Student: What is the target, and where does the binder sit on it?

Tutor: It is a bacterial protein containing a thymidylate kinase-like domain. The site is a mostly helical surface where nonpolar side chains lie among charged ones, most of them acidic.

Student: Here is the target sequence: MKIIILEGIATSGKTSVKNKLIENLNKKGLSFSIIEEDETLLPILDNKDKQISVDLLREIIIKKLKEEKDFIIFDRLFFTHIFRTNSSIKDFEEIENLLKNNSLLIFLKIDELKIPERINTARNHRDKEWNDYVDKKGTNKEIYQYYIKQQRLLLNLLDETSLKYKIFDTTQMDFENIANEILKYNEVASA

And here is the starting design, a 65-residue minibinder: GLTPDEKKRQETKRKLKIYTASYIMLLNALRNEGDKMSPKEVRHTKFLMDLYSSLIVKNIKILNQ

A model of the two together, with the target as the first chain:
Amino acid sequence: MKIIILEGIATSGKTSVKNKLIENLNKKGLSFSIIEEDETLLPILDNKDKQISVDLLREIIIKKLKEEKDFIIFDRLFFTHIFRTNSSIKDFEEIENLLKNNSLLIFLKIDELKIPERINTARNHRDKEWNDYVDKKGTNKEIYQYYIKQQRLLLNLLDETSLKYKIFDTTQMDFENIANEILKYNEVASA
Amino acid sequence: GLTPDEKKRQETKRKLKIYTASYIMLLNALRNEGDKMSPKEVRHTKFLMDLYSSLIVKNIKILNQ
């Protein structure tokens, strides 16, 4: 079984890459599970005790790893958890140990100069709930700075993680090529 | 001070109390307000109860060695 962990800020192209991964896995006749944020992070991040939320995430991961699938794809996981709770990678050592032998972390980044444009484009296509969530961050300048800061903090976690990872720049929106490279790397890394 | 084993045992007991209280709170919410909850909220509540149950069992096993 192989595990793909997709990380990146809103508008980084995670949905587009995920959809291309699903399409390619179906074409290859490989079985897979997609694990969304509402199954992992959203249920547990309201917990005021940071250690309890980490314990819950570990148990979620343990349950998901018992599935008999060729691939499991996490749509965000503990990098996003660290950011949202202002915790550190040290708190996630057990989770990293569960994942490190069979996982590849895919970080999708955007050129910082293009982040405002990506957010503005998304506001035209996303629903009211998404726009209300983004508006809570403040002015346009504060919104752009929030996502720039988020991407920088998440990139710094790559220097600390024990997981194998790949960084893809999605500024050019070449999502099919990125998905093909992810699957190709997993086949080569596993061999 | 406490030995490493005594510290681990104390932490296990502390977590077990929290997990048990959380499980009971969710069970009571389901019993008392379950008929007013959406199907998604019911599934989410049961999902969390299952996680806490697993953590309770795990910590009981640690205490029993």
């Amino acid at each position: 079984m192989k595990i793909i962990i997709l990380e990146g800020i809103a508008t980084s192209g995670k949905t587009s890459v995920k959809n291309k991964l699903i399409e390619n896995l179906n074409k290859k006749g490989l079985s897979f599970s997609i694990i969304e944020e509402d199954e992992t992070l959203l249920p547990i991040l309201d917990n005021k005790d940071k250690q309890i939320s980490v314990d819950l995430l570990r148990e979620i991961i343990i349950k998901k790893l018992k599935e008999e699938k060729d691939f499991i794809i996490f749509d965000r996981l503990f990098f996003t958890h660290i950011f949202r709770t202002n915790s550190s990678i040290k708190d996630f050592e057990e989770i990293e140990n569960l994942l490190k032998n069979n996982s590849l972390l895919i970080f999708l980044k955007i050129d910082e100069l293009k982040i405002p444009e990506r957010i503005n484009t998304a506001r035209n296509h996303r629903d009211k709930e998404w726009n209300d969530y983004v508006d809570k961050k403040g002015t346009n300048k504060e919104i752009y700075q929030y996502y720039i800061k988020q991407q920088r903090l998440l990139l710094n976690l790559l220097d600390e993680t024990s997981l194998k990872y790949k960084i893809f720049d999605t500024t050019q929106m070449d999502f099919e090529n990125i998905a093909n490279e992810i699957l190709k790397y997993n086949e080569v890394a596993s061999a | 001070g406490l030995t490493p084993d005594e510290k681990k045992r104390q932490e296990t007991k502390r977590k077990l109390k929290i997990y048990t209280a959380s499980y009971i709170m969710l069970l009571n919410a389901l019993r008392n307000e379950g008929d007013k909850m959406s199907p998604k909220e019911v599934r989410h509540t049961k999902f969390l109860m299952d996680l806490y149950s697993s953590l309770i069992v795990k910590n009981i096993k640690i205490l029993n060695q």

How do the two meet?

Tutor: Two binder helices lie against the target's nonpolar I52, L56 and I60 and its charged D55, E59 and K63. Every structure and outcome here is computed, with nothing measured in a lab. Each round makes a substitution in the baseline, the best design so far, and is judged against it.

Student: Does the binder substitution L51Y do anything to binding at all?

Tutor: Yes, it greatly weakens predicted binding. L51, on helix 2, nestles among the target's L56, E59, I60 and K63. With tyrosine there, the binder can no longer be placed reliably. The large ring and its hydroxyl probably fit poorly in the space leucine occupies.

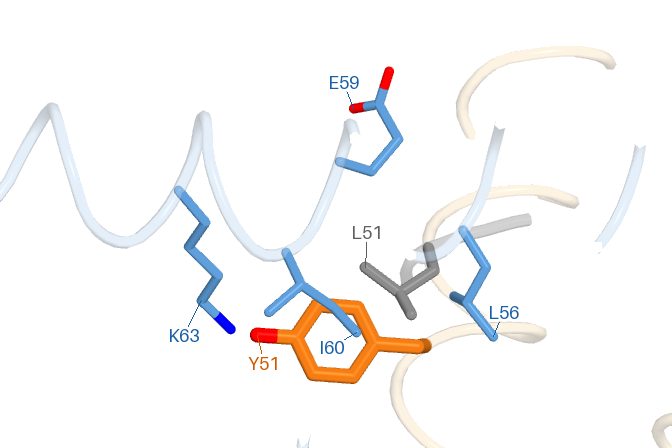
L51Y, with the old side chain gray, the new one orange, and target residues L56, E59, I60 and K63 blue. Here and below, any dashes link polar atoms that lie close in one sampled model; the text follows the consensus of the predictions, so the two can differ.

Student: Is H44G likely to make the binder stickier?

Tutor: No, it is predicted to be less sticky. H44, on helix 2, rests against the target's P43, while glycine makes no lasting contact. Losing the side chain may cost both packing and helix stability.

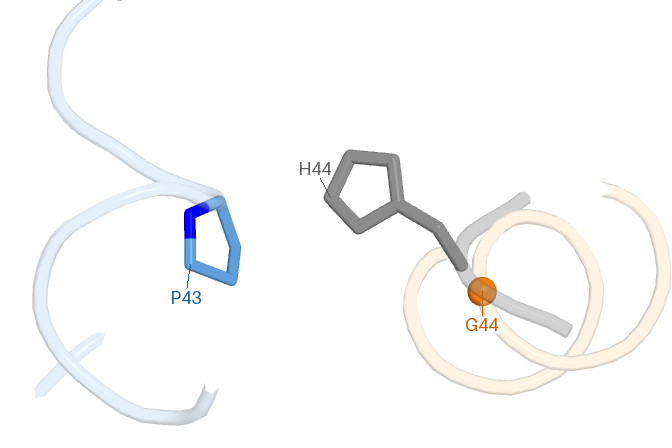
H44G beside target P43.

Student: Does the binder bind better with Y52V?

Tutor: No, far worse in the prediction. Y52, on helix 2, hydrogen-bonds to the target's N47 and leans on its L56. The valine variant has no dependable bound arrangement, perhaps because valine lacks both the reach and the hydroxyl.

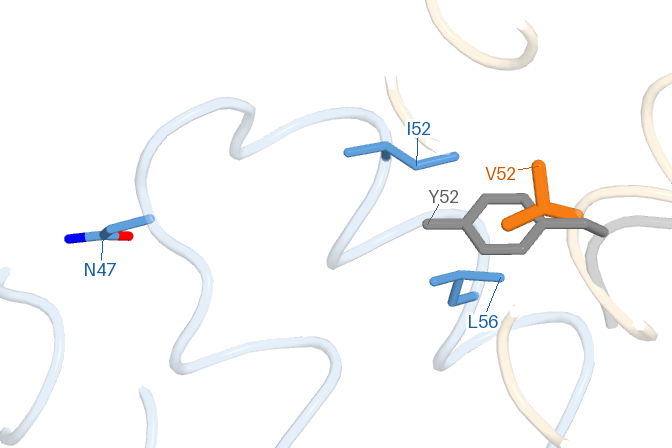
Y52V with target N47, I52 and L56.

Student: Does the D50G variant bind less or more avidly than the baseline?

Tutor: Much less avidly, as modelled. D50, on helix 2, forms a salt bridge with the target's K63, and with glycine the docking becomes uncertain. The lost charge pair, a more flexible helix, or both could be responsible.

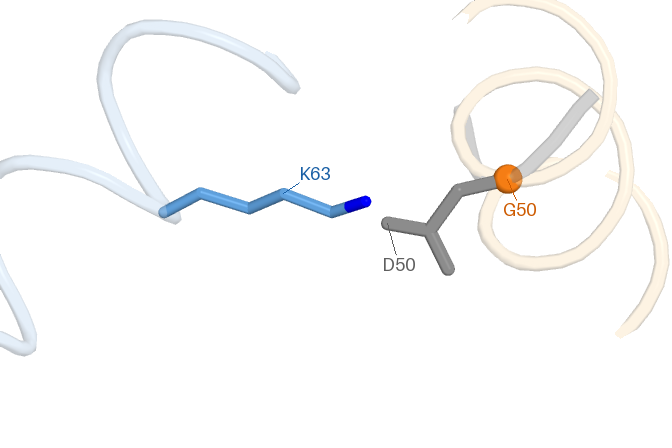
D50G beside target K63.

Student: Does F47W have any effect on binding?

Tutor: Yes, it is predicted to weaken it. F47, on helix 2, sits against the target's I60. Tryptophan keeps that contact and also reaches the target's E39, so the contacts alone don't explain the decline. The bigger ring may fit less comfortably.

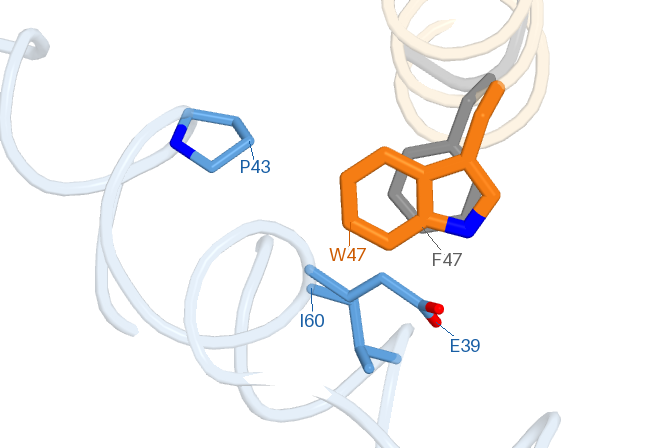
F47W with target E39, P43 and I60.

Student: Should I expect a stickier binder from I18N?

Tutor: No, expect a less sticky one. I18, on helix 1, presses against the target's I52, whereas asparagine only grazes that residue and nearby D49. A polar amide seems a poor replacement in a contact between two isoleucines.

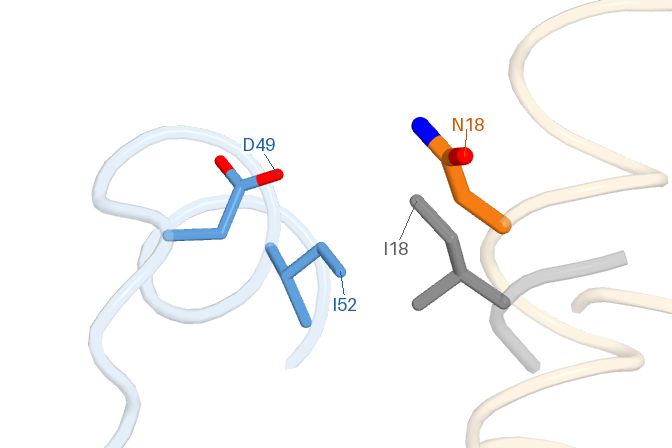
I18N with target D49 and I52.

Student: Is binding better with F47G?

Tutor: No, it is computed to be far worse. Glycine removes the ring that covers the target's I60, and no trustworthy complex emerges. That suggests the nonpolar contact matters, though glycine may also loosen the helix.

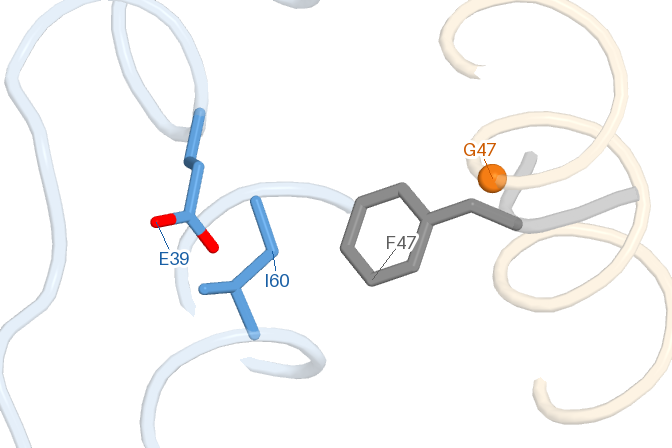
F47G with target E39 and I60.

Student: And does F47D bind less or more avidly?

Tutor: Far less avidly, by prediction. The phenylalanine's contact with target I60 gives way to an uncertain placement of the whole binder. Aspartate offers little nonpolar surface, and the target's nearby E39 may repel it.

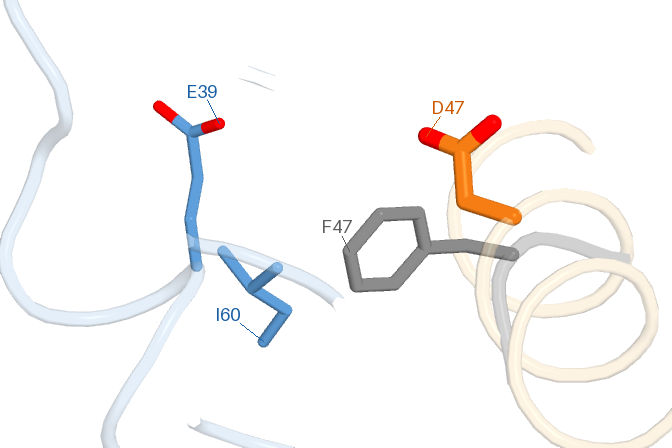
F47D with target E39 and I60.

Student: Does H44E change binding at all?

Tutor: Not really, it is predicted to be neutral, so the baseline stays. Histidine's contact with target P43 is replaced by glutamate's with target L42, which the binder's F47 now touches too. The glutamate also lies near the like-charged target D38, so new packing may offset some repulsion. Together with H44G, this suggests that a side chain able to reach the target is useful here.

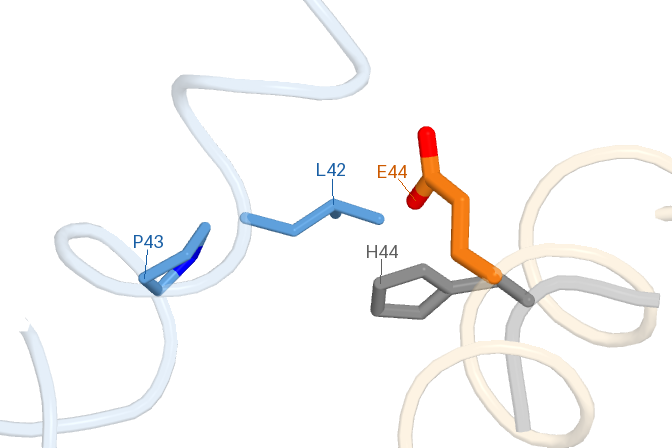
H44E with target L42 and P43.

Student: Is L55H likely to make it stickier?

Tutor: No, it is modelled as far less sticky. The binder's L55, on helix 2, lies against the target's D55 and E59, and the histidine variant finds no convincing position. Even acidic residues have nonpolar carbons, which leucine probably covers better than a polar ring does.

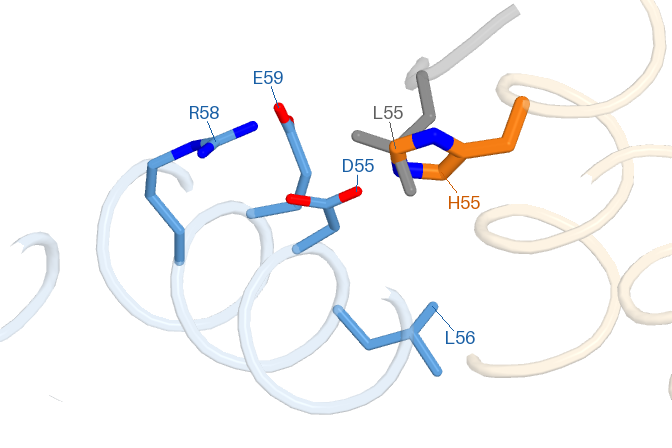
L55H with target D55, L56, R58 and E59.

Student: Does it bind better with L51F?

Tutor: No, predicted binding is far worse. Leucine's seat among target L56, E59, I60 and K63 is exchanged for an unreliable docking. Phenylalanine has no hydroxyl, so the ring's size or shape is the likely trouble with tyrosine too.

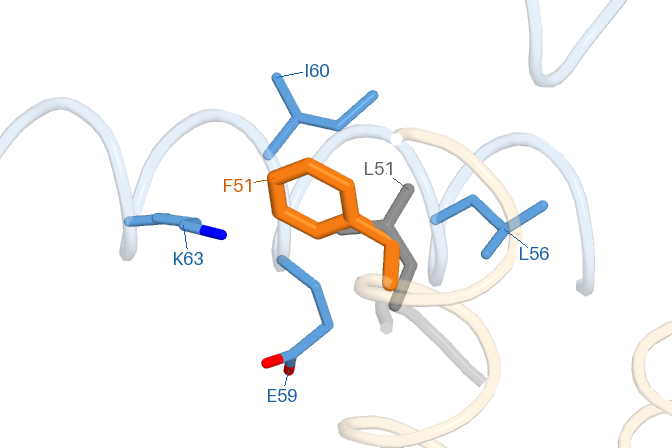
L51F with target L56, E59, I60 and K63.

Student: Would F47K bind less or more avidly than the baseline?

Tutor: Much less avidly, the prediction says. With lysine replacing the ring against target I60, the complex is poorly defined. A positive charge might seem to suit the acidic surroundings, but both charges fare badly here, which points to a need for nonpolar packing.

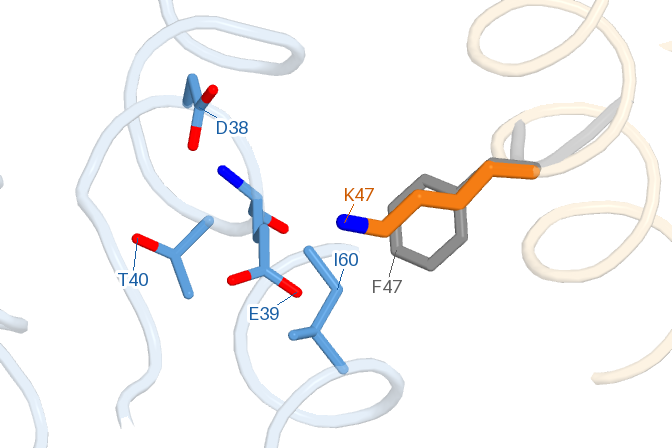
F47K laid onto the baseline's pose, with target D38, E39, T40 and I60.

Student: Does L51Q do anything to binding?

Tutor: Yes, it sharply weakens computed binding. Leucine's contacts around target L56 and I60 have no reliable counterpart, because the binder's position is now in doubt. Glutamine is close to leucine in size but polar, so this spot seems to require nonpolar character as well as shape.

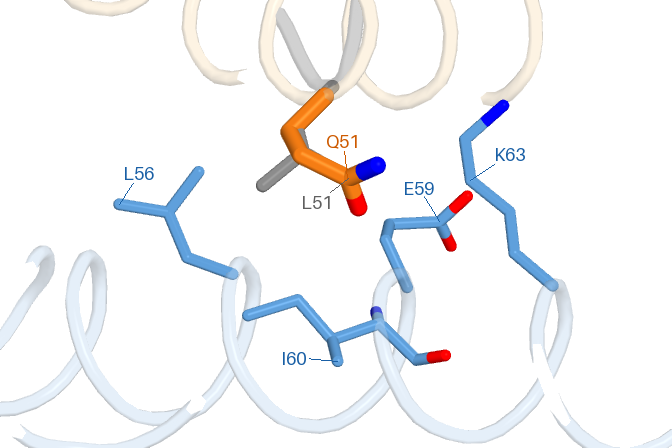
L51Q laid onto the baseline's pose, with target L56, E59, I60 and K63.

Student: Is the binder likely to be stickier with Y19K?

Tutor: No, it is expected to be much less sticky. Y19, on helix 1, rests on the target's I52 and hydrogen-bonds to its D55. Lysine could in principle pair with that aspartate, yet no credible binding mode appears. Charge apparently cannot replace the ring and hydroxyl.

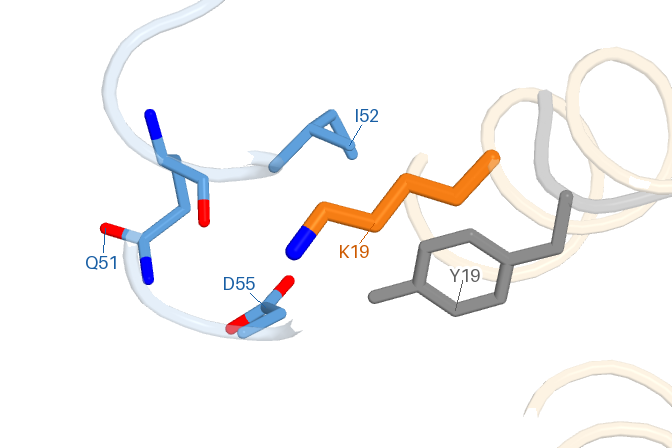
Y19K laid onto the baseline's pose, with target Q51, I52 and D55.

Student: Does L55Q give better binding?

Tutor: No, far worse, as computed. Leucine fits against target D55 and E59, while glutamine leaves the binder's placement unresolved. As with histidine, a polar side chain seems unsuited to this spot despite its charged neighbours.

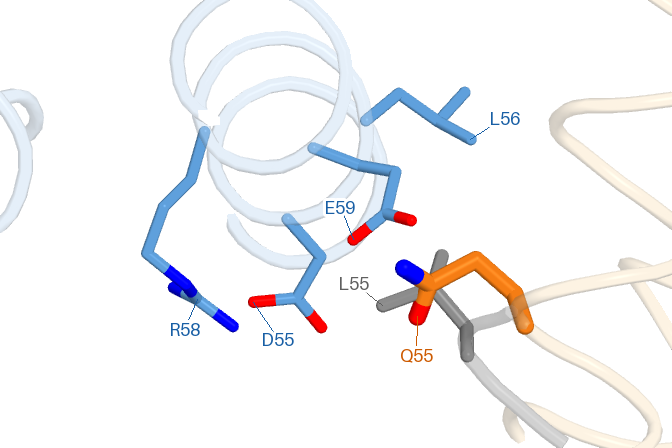
L55Q with target D55, L56, R58 and E59.

Student: Does the N59A variant bind less or more avidly?

Tutor: Far more avidly, by prediction, and it becomes the baseline. Neither asparagine nor alanine at this helix 2 position keeps a steady hold on the target, so contacts don't explain the gain. Alanine favors helices much more than asparagine does, and it may steady the helix carrying the binder's L51, L55 and K58.

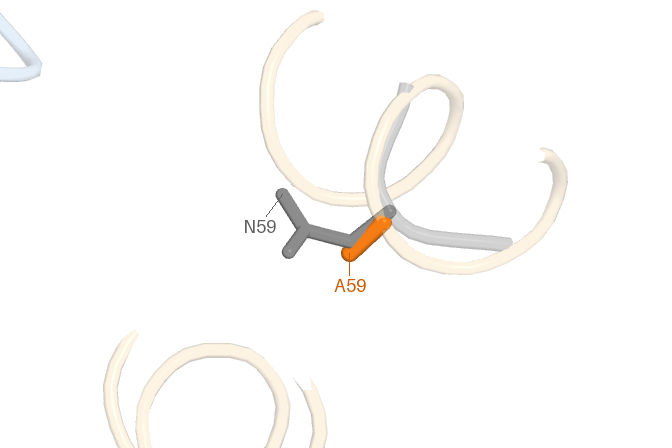
N59A, with no target residue close enough to be drawn.

Student: With N59A carried forward, does L26H do anything to binding?

Tutor: Yes, it strengthens predicted binding and joins the baseline. L26, on helix 1, has no persistent target contact, but histidine hydrogen-bonds to the target's D46. Elsewhere, the binder's H44 leaves target P43 to lie against D38 and L42, hydrogen-bonding to D38, and the binder's Y52 loses its hydrogen bond to target N47. The new bond to D46 plausibly helps, though those shifts may contribute too.

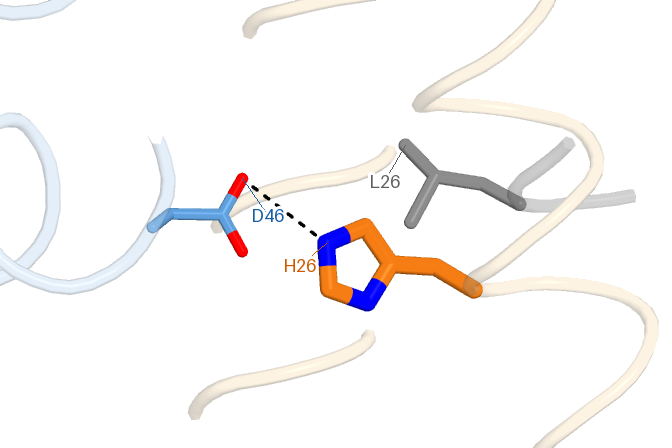
L26H beside target D46.

Student: Is T3S likely to make this baseline stickier?

Tutor: No, predicted binding is about unchanged, and the substitution is not kept. Binder position 3 lies in a loop, where neither threonine nor the similar serine engages the target consistently.

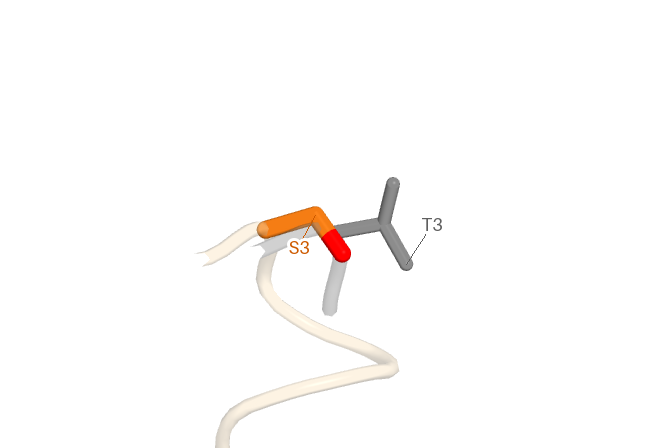
T3S, with no target residue close enough to be drawn.

Student: Which design ranks best overall?

Tutor: The one carrying N59A and L26H, which ranks far above the start and has a confidently predicted interface. Its sequence is: GLTPDEKKRQETKRKLKIYTASYIMHLNALRNEGDKMSPKEVRHTKFLMDLYSSLIVKAIKILNQ

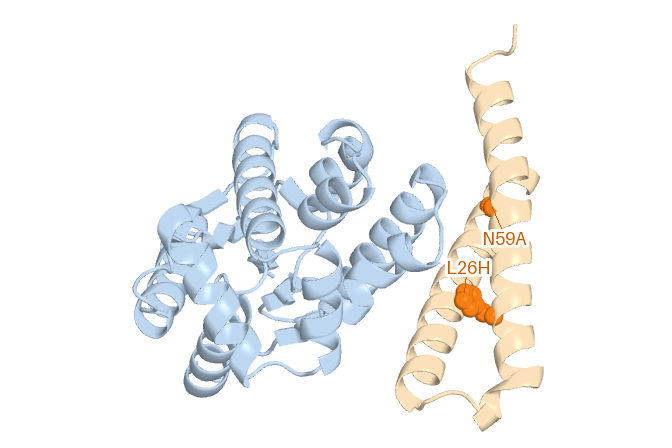
The whole final complex, with the target pale blue, the binder pale orange, and the side chains changed by L26H and N59A as orange spheres.

Student: So what does this target want from a binder?

Tutor: The predictions favor a closely fitted nonpolar centre. On binder helix 2, F47, L51 and L55 cover the surface around target L56 and I60, and Y52 adds a ring against L56 and a hydrogen bond to target D46. On helix 1, I18 and Y19 cover target I52, with Y19 also hydrogen-bonding to target D55.

Around that centre, they favor polar partners for the target's charges: binder D50 for K63, and binder H26 for D46. The binder's R14, K15 and K58 also form salt bridges with target D49, D55 and E59 respectively, though no round tests them. Binder position 44 accepts histidine or glutamate in the starting design, and position 59 does much better with alanine than asparagine, possibly by supporting the helix.

The predictions argue against glycine at binder positions 44, 47 and 50, either charge or tryptophan at 47, and aromatic rings at 51. They also disfavor polar replacements for I18, L51 or L55, and trading the tyrosines for lysine at 19 or valine at 52. Although the site is rich in acids, the modelled interface does best with well-sized nonpolar side chains in the middle and charges at the rim.